The target is a DUF2789 family protein from Gammaproteobacteria.

Target sequence: MLHACKPVCSPSQYPGLPPALFEQLGLPAGAADIEYFIANHRLADGEHLHEAEFWTPQQAGFLRDGLAEDANWADAIDELNVRLSA

Starting binder: SPLRRLLEGIMREFRRLVRRFDRLLRRYRRSPSEEVLRELVETFNEMLATYRAMRNAVRASGRPPSPETKRQREIARRGYVRGLKIILRIERAR

The two are predicted to dock like this:
């Protein structure tokens, strides 16, 4: 009897931004919420992610510290940066 | 040191994956196909897993990273970010 395939037996899809990052930021974390956020926020050329004026001070600190301290979030924060860049 | 050897192995694997990613990217640009795109995305996901393994190894050591370790981490981060930008550009063009 063949064993059942694992949940990721065809990992051919890019996994996207984790909802947990948005939860940590205190933002709505559904797929549509994340798409809406990305569609409605942009970084200026040369602007660092944590410098954007639409963050609260706590959100900006989390984003800055997550990269600087090599936190579990560093790759997700880099992805958010890429998606918000013009 | 044991950490240095571990990181060197992880970086060797990461560079191998980047070379494979670049080969698949060239194939995709010449003749786009779902099969090649699937392989490209799978290779990118392996790059991400390998980058995470590096970060986890540094964290598990319990020590601040050396300047050399910081350089290796930054090289891997830039490779990850570049691959991510490429994947996202392809997805938007579809």
């Amino acid at each position: 009897m063949l064993h059942a395939c694992k949940p990721v037996c065809s990992p051919s899809q890019y996994p996207g931004l984790p909802p947990a990052l948005f939860e940590q930021l205190g933002l709505p974390a559904g797929a549509a919420d994340i798409e809406y956020f990305i569609a409605n926020h942009r970084l200026a050329d040369g602007e660092h992610l944590h410098e954007a004026e639409f963050w609260t001070p706590q959100q900006a600190g989390f984003l800055r510290d997550g990269l600087a301290e090599d936190a579990n979030w560093a790759d997700a924060i880099d992805e958010l940066n890429v998606r918000l860049s013009a | 040191s044991p950490l240095r050897r571990l990181l060197e192995g992880i970086m060797r694997e990461f560079r191998r994956l980047v070379r494979r990613f670049d080969r698949l990217l060239r194939r995709y640009r010449r003749s786009p196909s779902e099969e090649v795109l699937r392989e490209l995305v799978e290779t990118f996901n392996e790059m991400l897993a390998t980058y995470r393994a590096m970060r986890n190894a540094v964290r598990a050591s319990g020590r601040p990273p050396s300047p050399e370790t910081k350089r290796q981490r930054e090289i891997a981060r830039r490779g990850y970010v570049r691959g991510l930008k490429i994947i996202l550009r392809i997805e938007r063009a579809r």

All structures and binding effects described here are computed predictions rather than measurements.

Problem. The starting binder is the incumbent, the best design so far. What verdict would you give editing it with Y80K/L88D?

Solution. Neutral; predicted binding is about flat, and the incumbent stays. In binder helix 3, Y80 hydrogen-bonds to the backbone of target D75, whereas lysine forms salt bridges with target D75 and D78. Position 88 trades target Y14 and R83 for V82, and the binder repositions. Gains and losses may cancel.

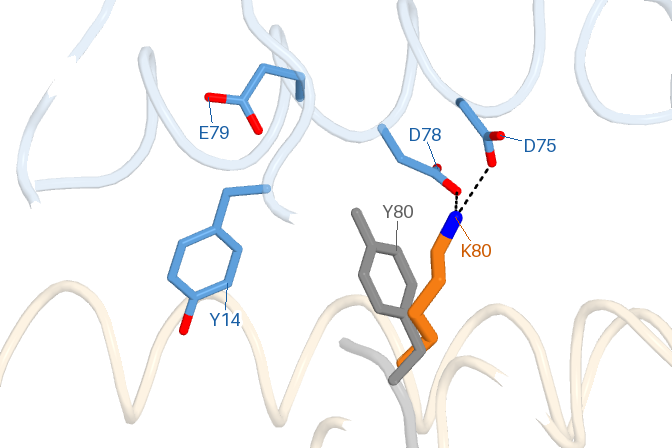
Y80K near target Y14, D75, D78 and E79, with the old side chain gray, the new one orange and target residues blue. Throughout, dashed lines are the polar contacts of just the one model drawn; only those that persist from model to model count as bonds in the text.

Problem. Indicate whether E42R/L48V raises, lowers or preserves binding.

Solution. It lowers predicted binding and is dropped. In helix 2, E42 only grazes target P11, and arginine finds no lasting partner. L48 rests against target D75, while the shorter valine meets P15 as the binder shifts. Either edit could be responsible.

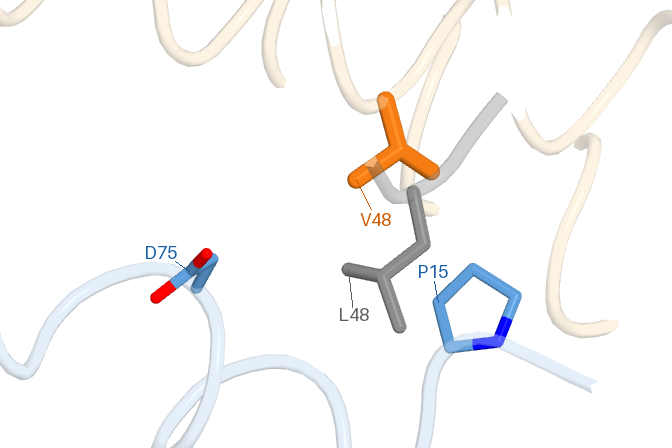
L48V with target P15 and D75.

Problem. Tighter or looser binding after V36T/L88Y?

Solution. Tighter, by prediction, and this design becomes the incumbent. Position 36 stays off the interface. Tyrosine 88 keeps leucine's contact with target Y14 and exchanges R83 for V82. The binder resettles, its R59 gaining a salt bridge to target D70 and its R89 a hydrogen bond to the backbone of target S85. A broad ring plausibly suits the Y14 and V82 surface, though neither edit is isolated.

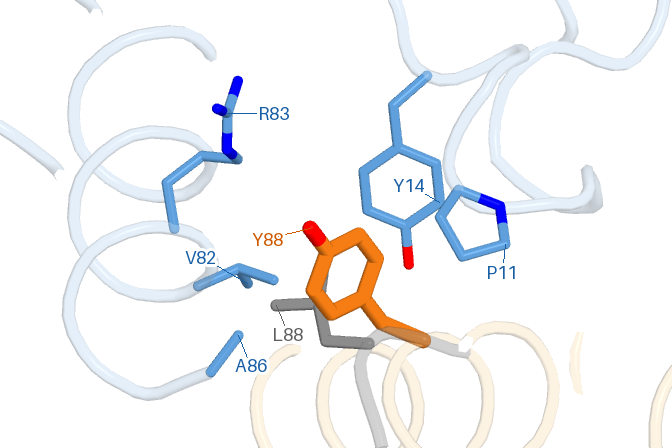
L88Y among target P11, Y14, V82, R83 and A86.

Problem. What verdict would you give M54H/R92K?

Solution. Strongly unfavourable for predicted binding, so the incumbent stands. Binder M54 has no steady target partner, while R92 hydrogen-bonds to the backbone of target A86. The edited binder cannot be placed reliably, and these contacts do little to explain so large a loss.

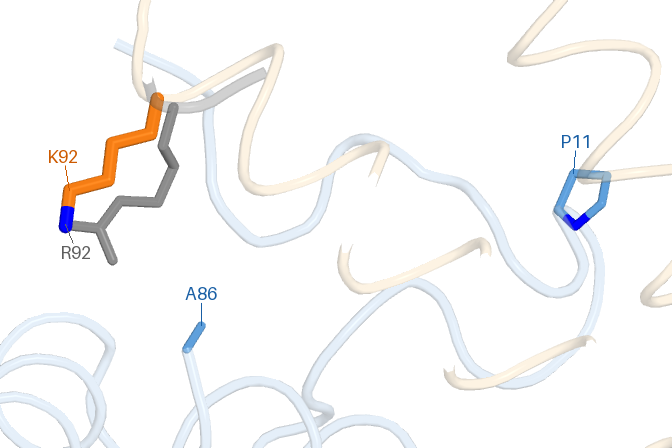
R92K near target P11 and A86.

Problem. Does I10Y/R89K raise, lower or preserve binding?

Solution. It sharply lowers predicted binding and is discarded. No dependable complex emerges. Binder R89 had bonded to the backbone of target S85, and I10, in helix 1, lies off the interface. A bulky tyrosine might disturb the binder's own fold, but the cause is unresolved.

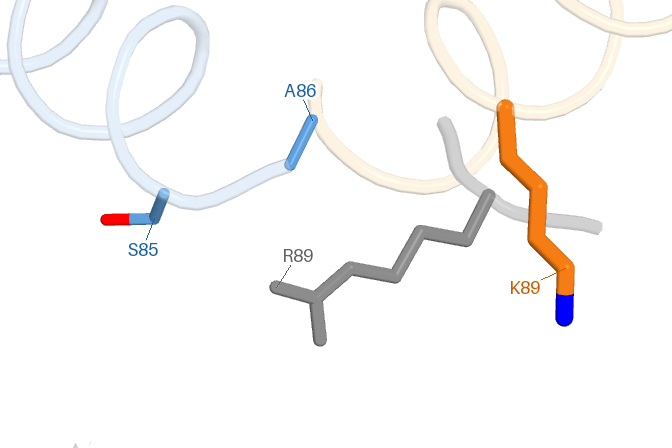
R89K near target S85 and A86.

Problem. Tighter or looser after R78G/Y88F?

Solution. Much looser in the model; the incumbent stays. Phenylalanine 88 still touches target Y14 and V82 and adds R83, although binder R89 loses its bond to target S85. Position 78 makes no steady contact either way. Glycine may weaken helix 3, or the tyrosine hydroxyl may matter; this design cannot separate them.

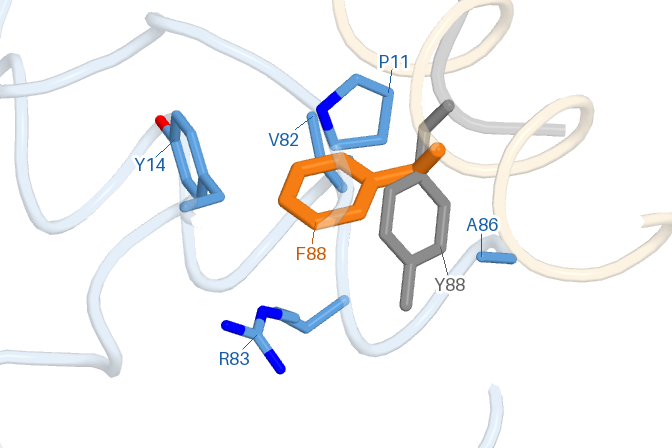
Y88F among target P11, Y14, V82, R83 and A86.

Problem. What is your verdict on R77W/R89H?

Solution. Strongly unfavourable; predicted binding falls and the pair is dropped. Binder R77 lies against target L67 and forms a salt bridge with D78, which tryptophan cannot do. The edit at 89 also removes the arginine bonded to target S85. Lost charge pairing is a plausible cause, but the new arrangement is too uncertain to tell.

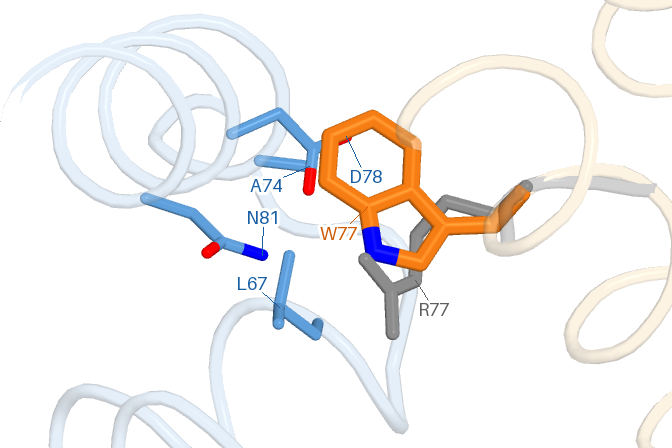
R77W laid onto the earlier design's pose, with target L67, A74, D78 and N81.

Problem. Indicate whether E91L raises, lowers or preserves binding.

Solution. It raises predicted binding, giving a new incumbent. In helix 3, E91 sits against target P11, whereas leucine just brushes Y14. The binder moves, bringing its V41 back to target Y14, its L48 back to D75 and its R55 to the backbone of A71, while R89 releases target S85. Removing a charge beside nonpolar rings probably allows better seating overall.

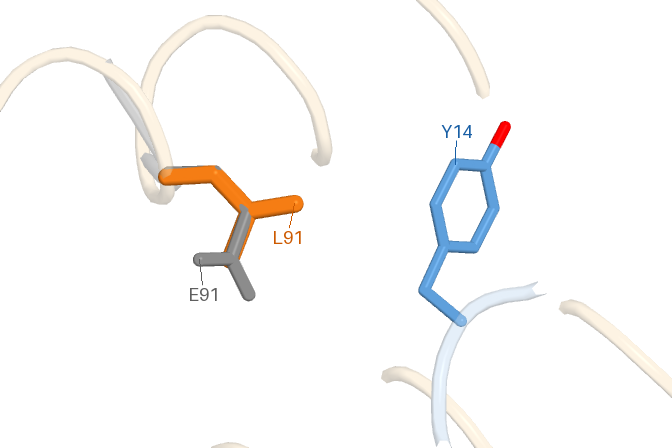
E91L near target Y14, with the old binder laid onto the new pose.

Problem. Tighter or looser after R59Q/R71A?

Solution. Looser, as predicted, so neither edit is kept. R59, in helix 2, hydrogen-bonds to target N72 and the backbone of D70, but glutamine hardly reaches N72. Binder position 71 has no steady partner before or after, making R59Q the likelier cause.

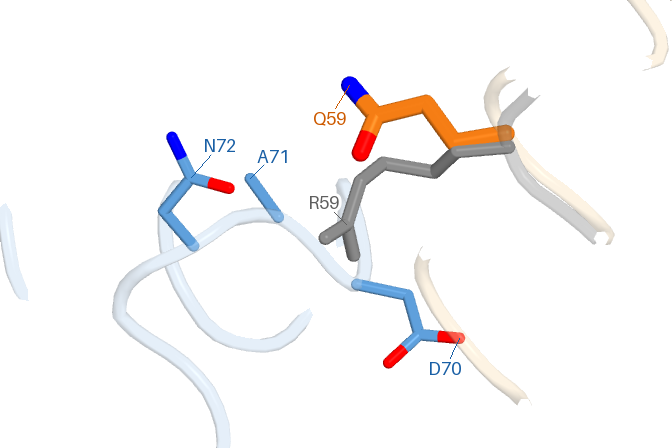
R59Q beside target D70, A71 and N72.

Problem. What verdict would you give R52K?

Solution. Strongly unfavourable; predicted binding drops and R52 stays. This helix 2 arginine forms a salt bridge with target D75, and with lysine no trustworthy complex appears. Since the charge is unchanged, arginine's reach and flat, forked tip probably matter.

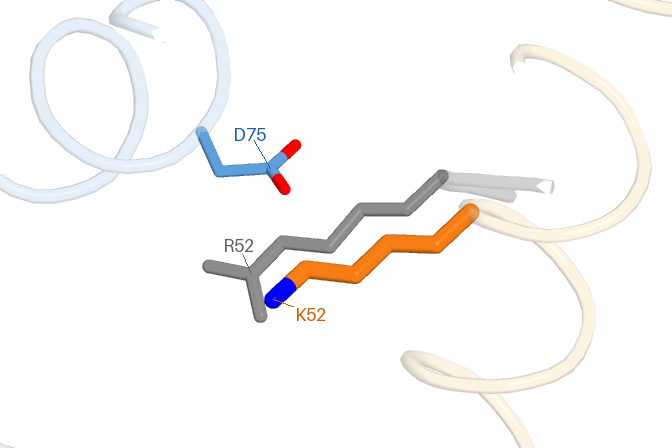
R52K with target D75.

Problem. Does V81P/K85P raise, lower or preserve binding?

Solution. It greatly lowers predicted binding and is discarded. Binder V81 and K85 lean on target D78 and V82, respectively, and the edited design has no reliable placement. Proline lacks the backbone NH that a helix needs, so these edits likely distort helix 3.

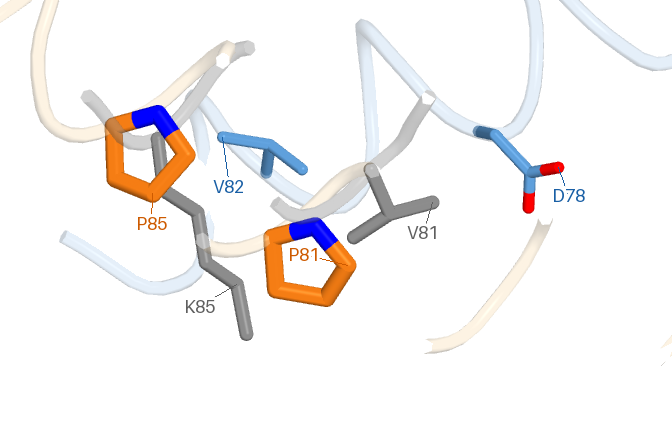
V81P/K85P laid onto the earlier design's pose, with target D78 and V82.

Problem. Tighter or looser after R55E/R77F?

Solution. Far looser by prediction; the incumbent holds. Binder R55 forms salt bridges with target D70 and D75 and hydrogen-bonds to the backbone of D70 and A71, while R77 pairs with target D78. No convincing complex remains. Glutamate should repel this acidic patch and phenylalanine cannot pair with it, though their shares of the loss are unknown.

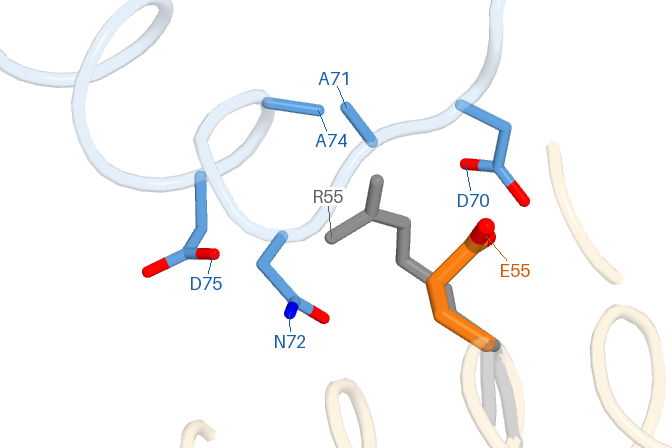
R55E laid onto the earlier design's pose, with target D70, A71, N72, A74 and D75.

Problem. What is your verdict on R59H/R92E?

Solution. Neutral; predicted binding barely changes, and the incumbent stays. Histidine 59 gives up the hydrogen bonds to target D70 and N72 but settles against A71, which may compensate. Position 92 loses only a faint touch on target A86. Neither arginine appears indispensable here.

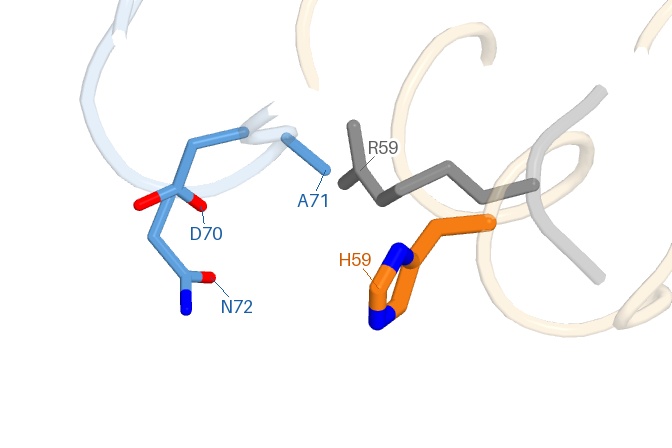
R59H beside target D70, A71 and N72.

Problem. Indicate whether Y80F raises, lowers or preserves binding.

Solution. It lowers predicted binding steeply, and Y80 is retained. Without the hydroxyl, the hydrogen bond to the backbone of target D75 disappears, and the ring only skims D75 and D78. Lysine was tolerated here alongside L88D, suggesting that a polar tip matters more than a ring.

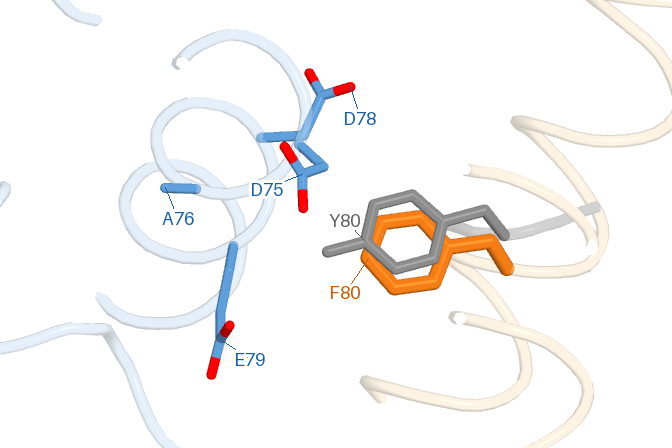
Y80F near target D75, A76, D78 and E79.

Problem. Tighter or looser after R59Q alone?

Solution. Looser in the model, so it is dropped. The hydrogen bonds to target D70 and N72 vanish again, showing that this edit causes a predicted loss without R71A. Unlike histidine, glutamine seems to offer little contact in return.

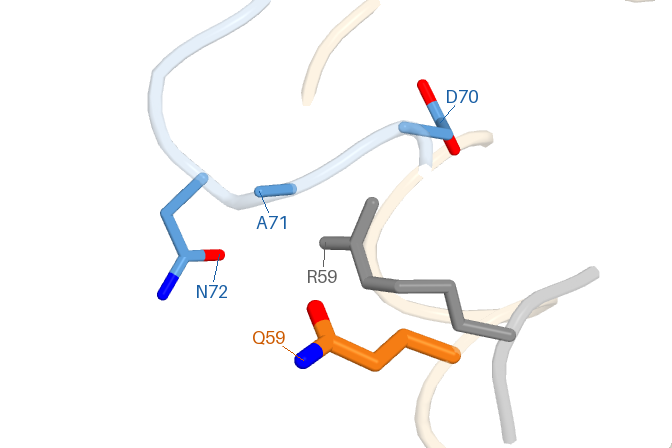
R59Q with target D70, A71 and N72.

Problem. What verdict would you give Y51R/R71A?

Solution. Strongly favourable; predicted binding rises and this design becomes the incumbent. In helix 2, Y51 scarcely meets target D75 and D78, whereas arginine forms salt bridges with both. Binder R77 and Y80 also close against target D78, and F44 against P15. Position 71 stays off the interface, so the added charge pairing is the likely source, although Y51R is not tried alone.

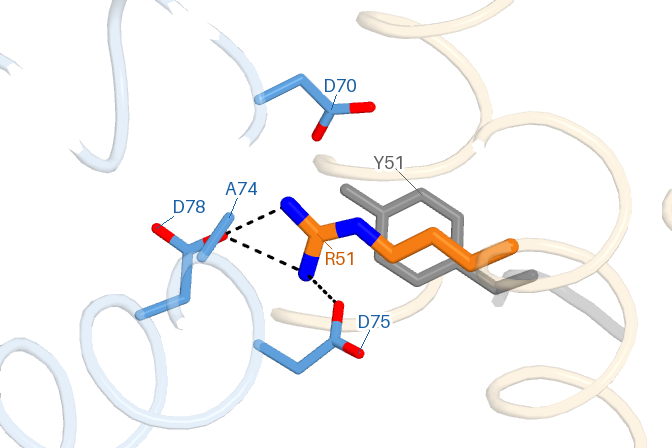
Y51R among target D70, A74, D75 and D78.

This incumbent is the best design overall, carrying V36T/Y51R/R71A/L88Y/E91L. It is predicted to bind far better than the start, with a confidently modelled interface.

Final binder: SPLRRLLEGIMREFRRLVRRFDRLLRRYRRSPSEETLRELVETFNEMLATRRAMRNAVRASGRPPSPETKAQREIARRGYVRGLKIIYRILRAR

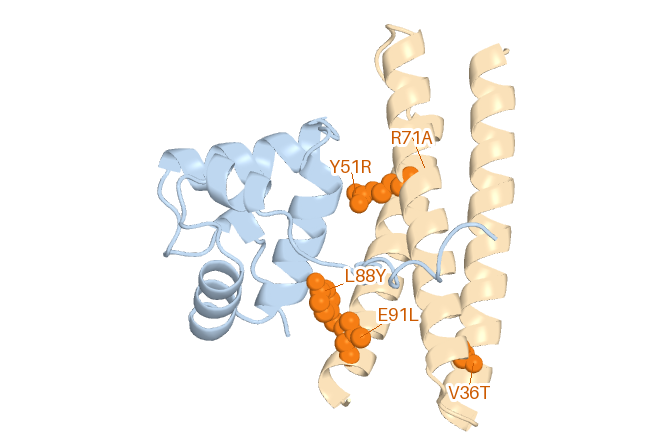
The whole final complex, target pale blue and binder pale orange, with side chains that differ from the start as orange spheres.

The predictions favour a binder whose helices 2 and 3 meet target D70, D75 and D78 with arginines, at positions 51, 52, 55, 73 and 77. Position 80 wants a polar tip that can bond to target D75, and position 59 favours arginine, or perhaps histidine, against the target's D70 to N72 loop. Around target Y14, P15 and V82, they favour largely nonpolar side chains: binder L37, V41, F44, L84, I87 and L91, plus Y88, which also hydrogen-bonds to target E79 in the final model.

They disfavour lysine at 52, glutamine at 59 and phenylalanine at 80. Paired edits also caution against an acid at 55, aromatics at 77, and proline or glycine within helix 3.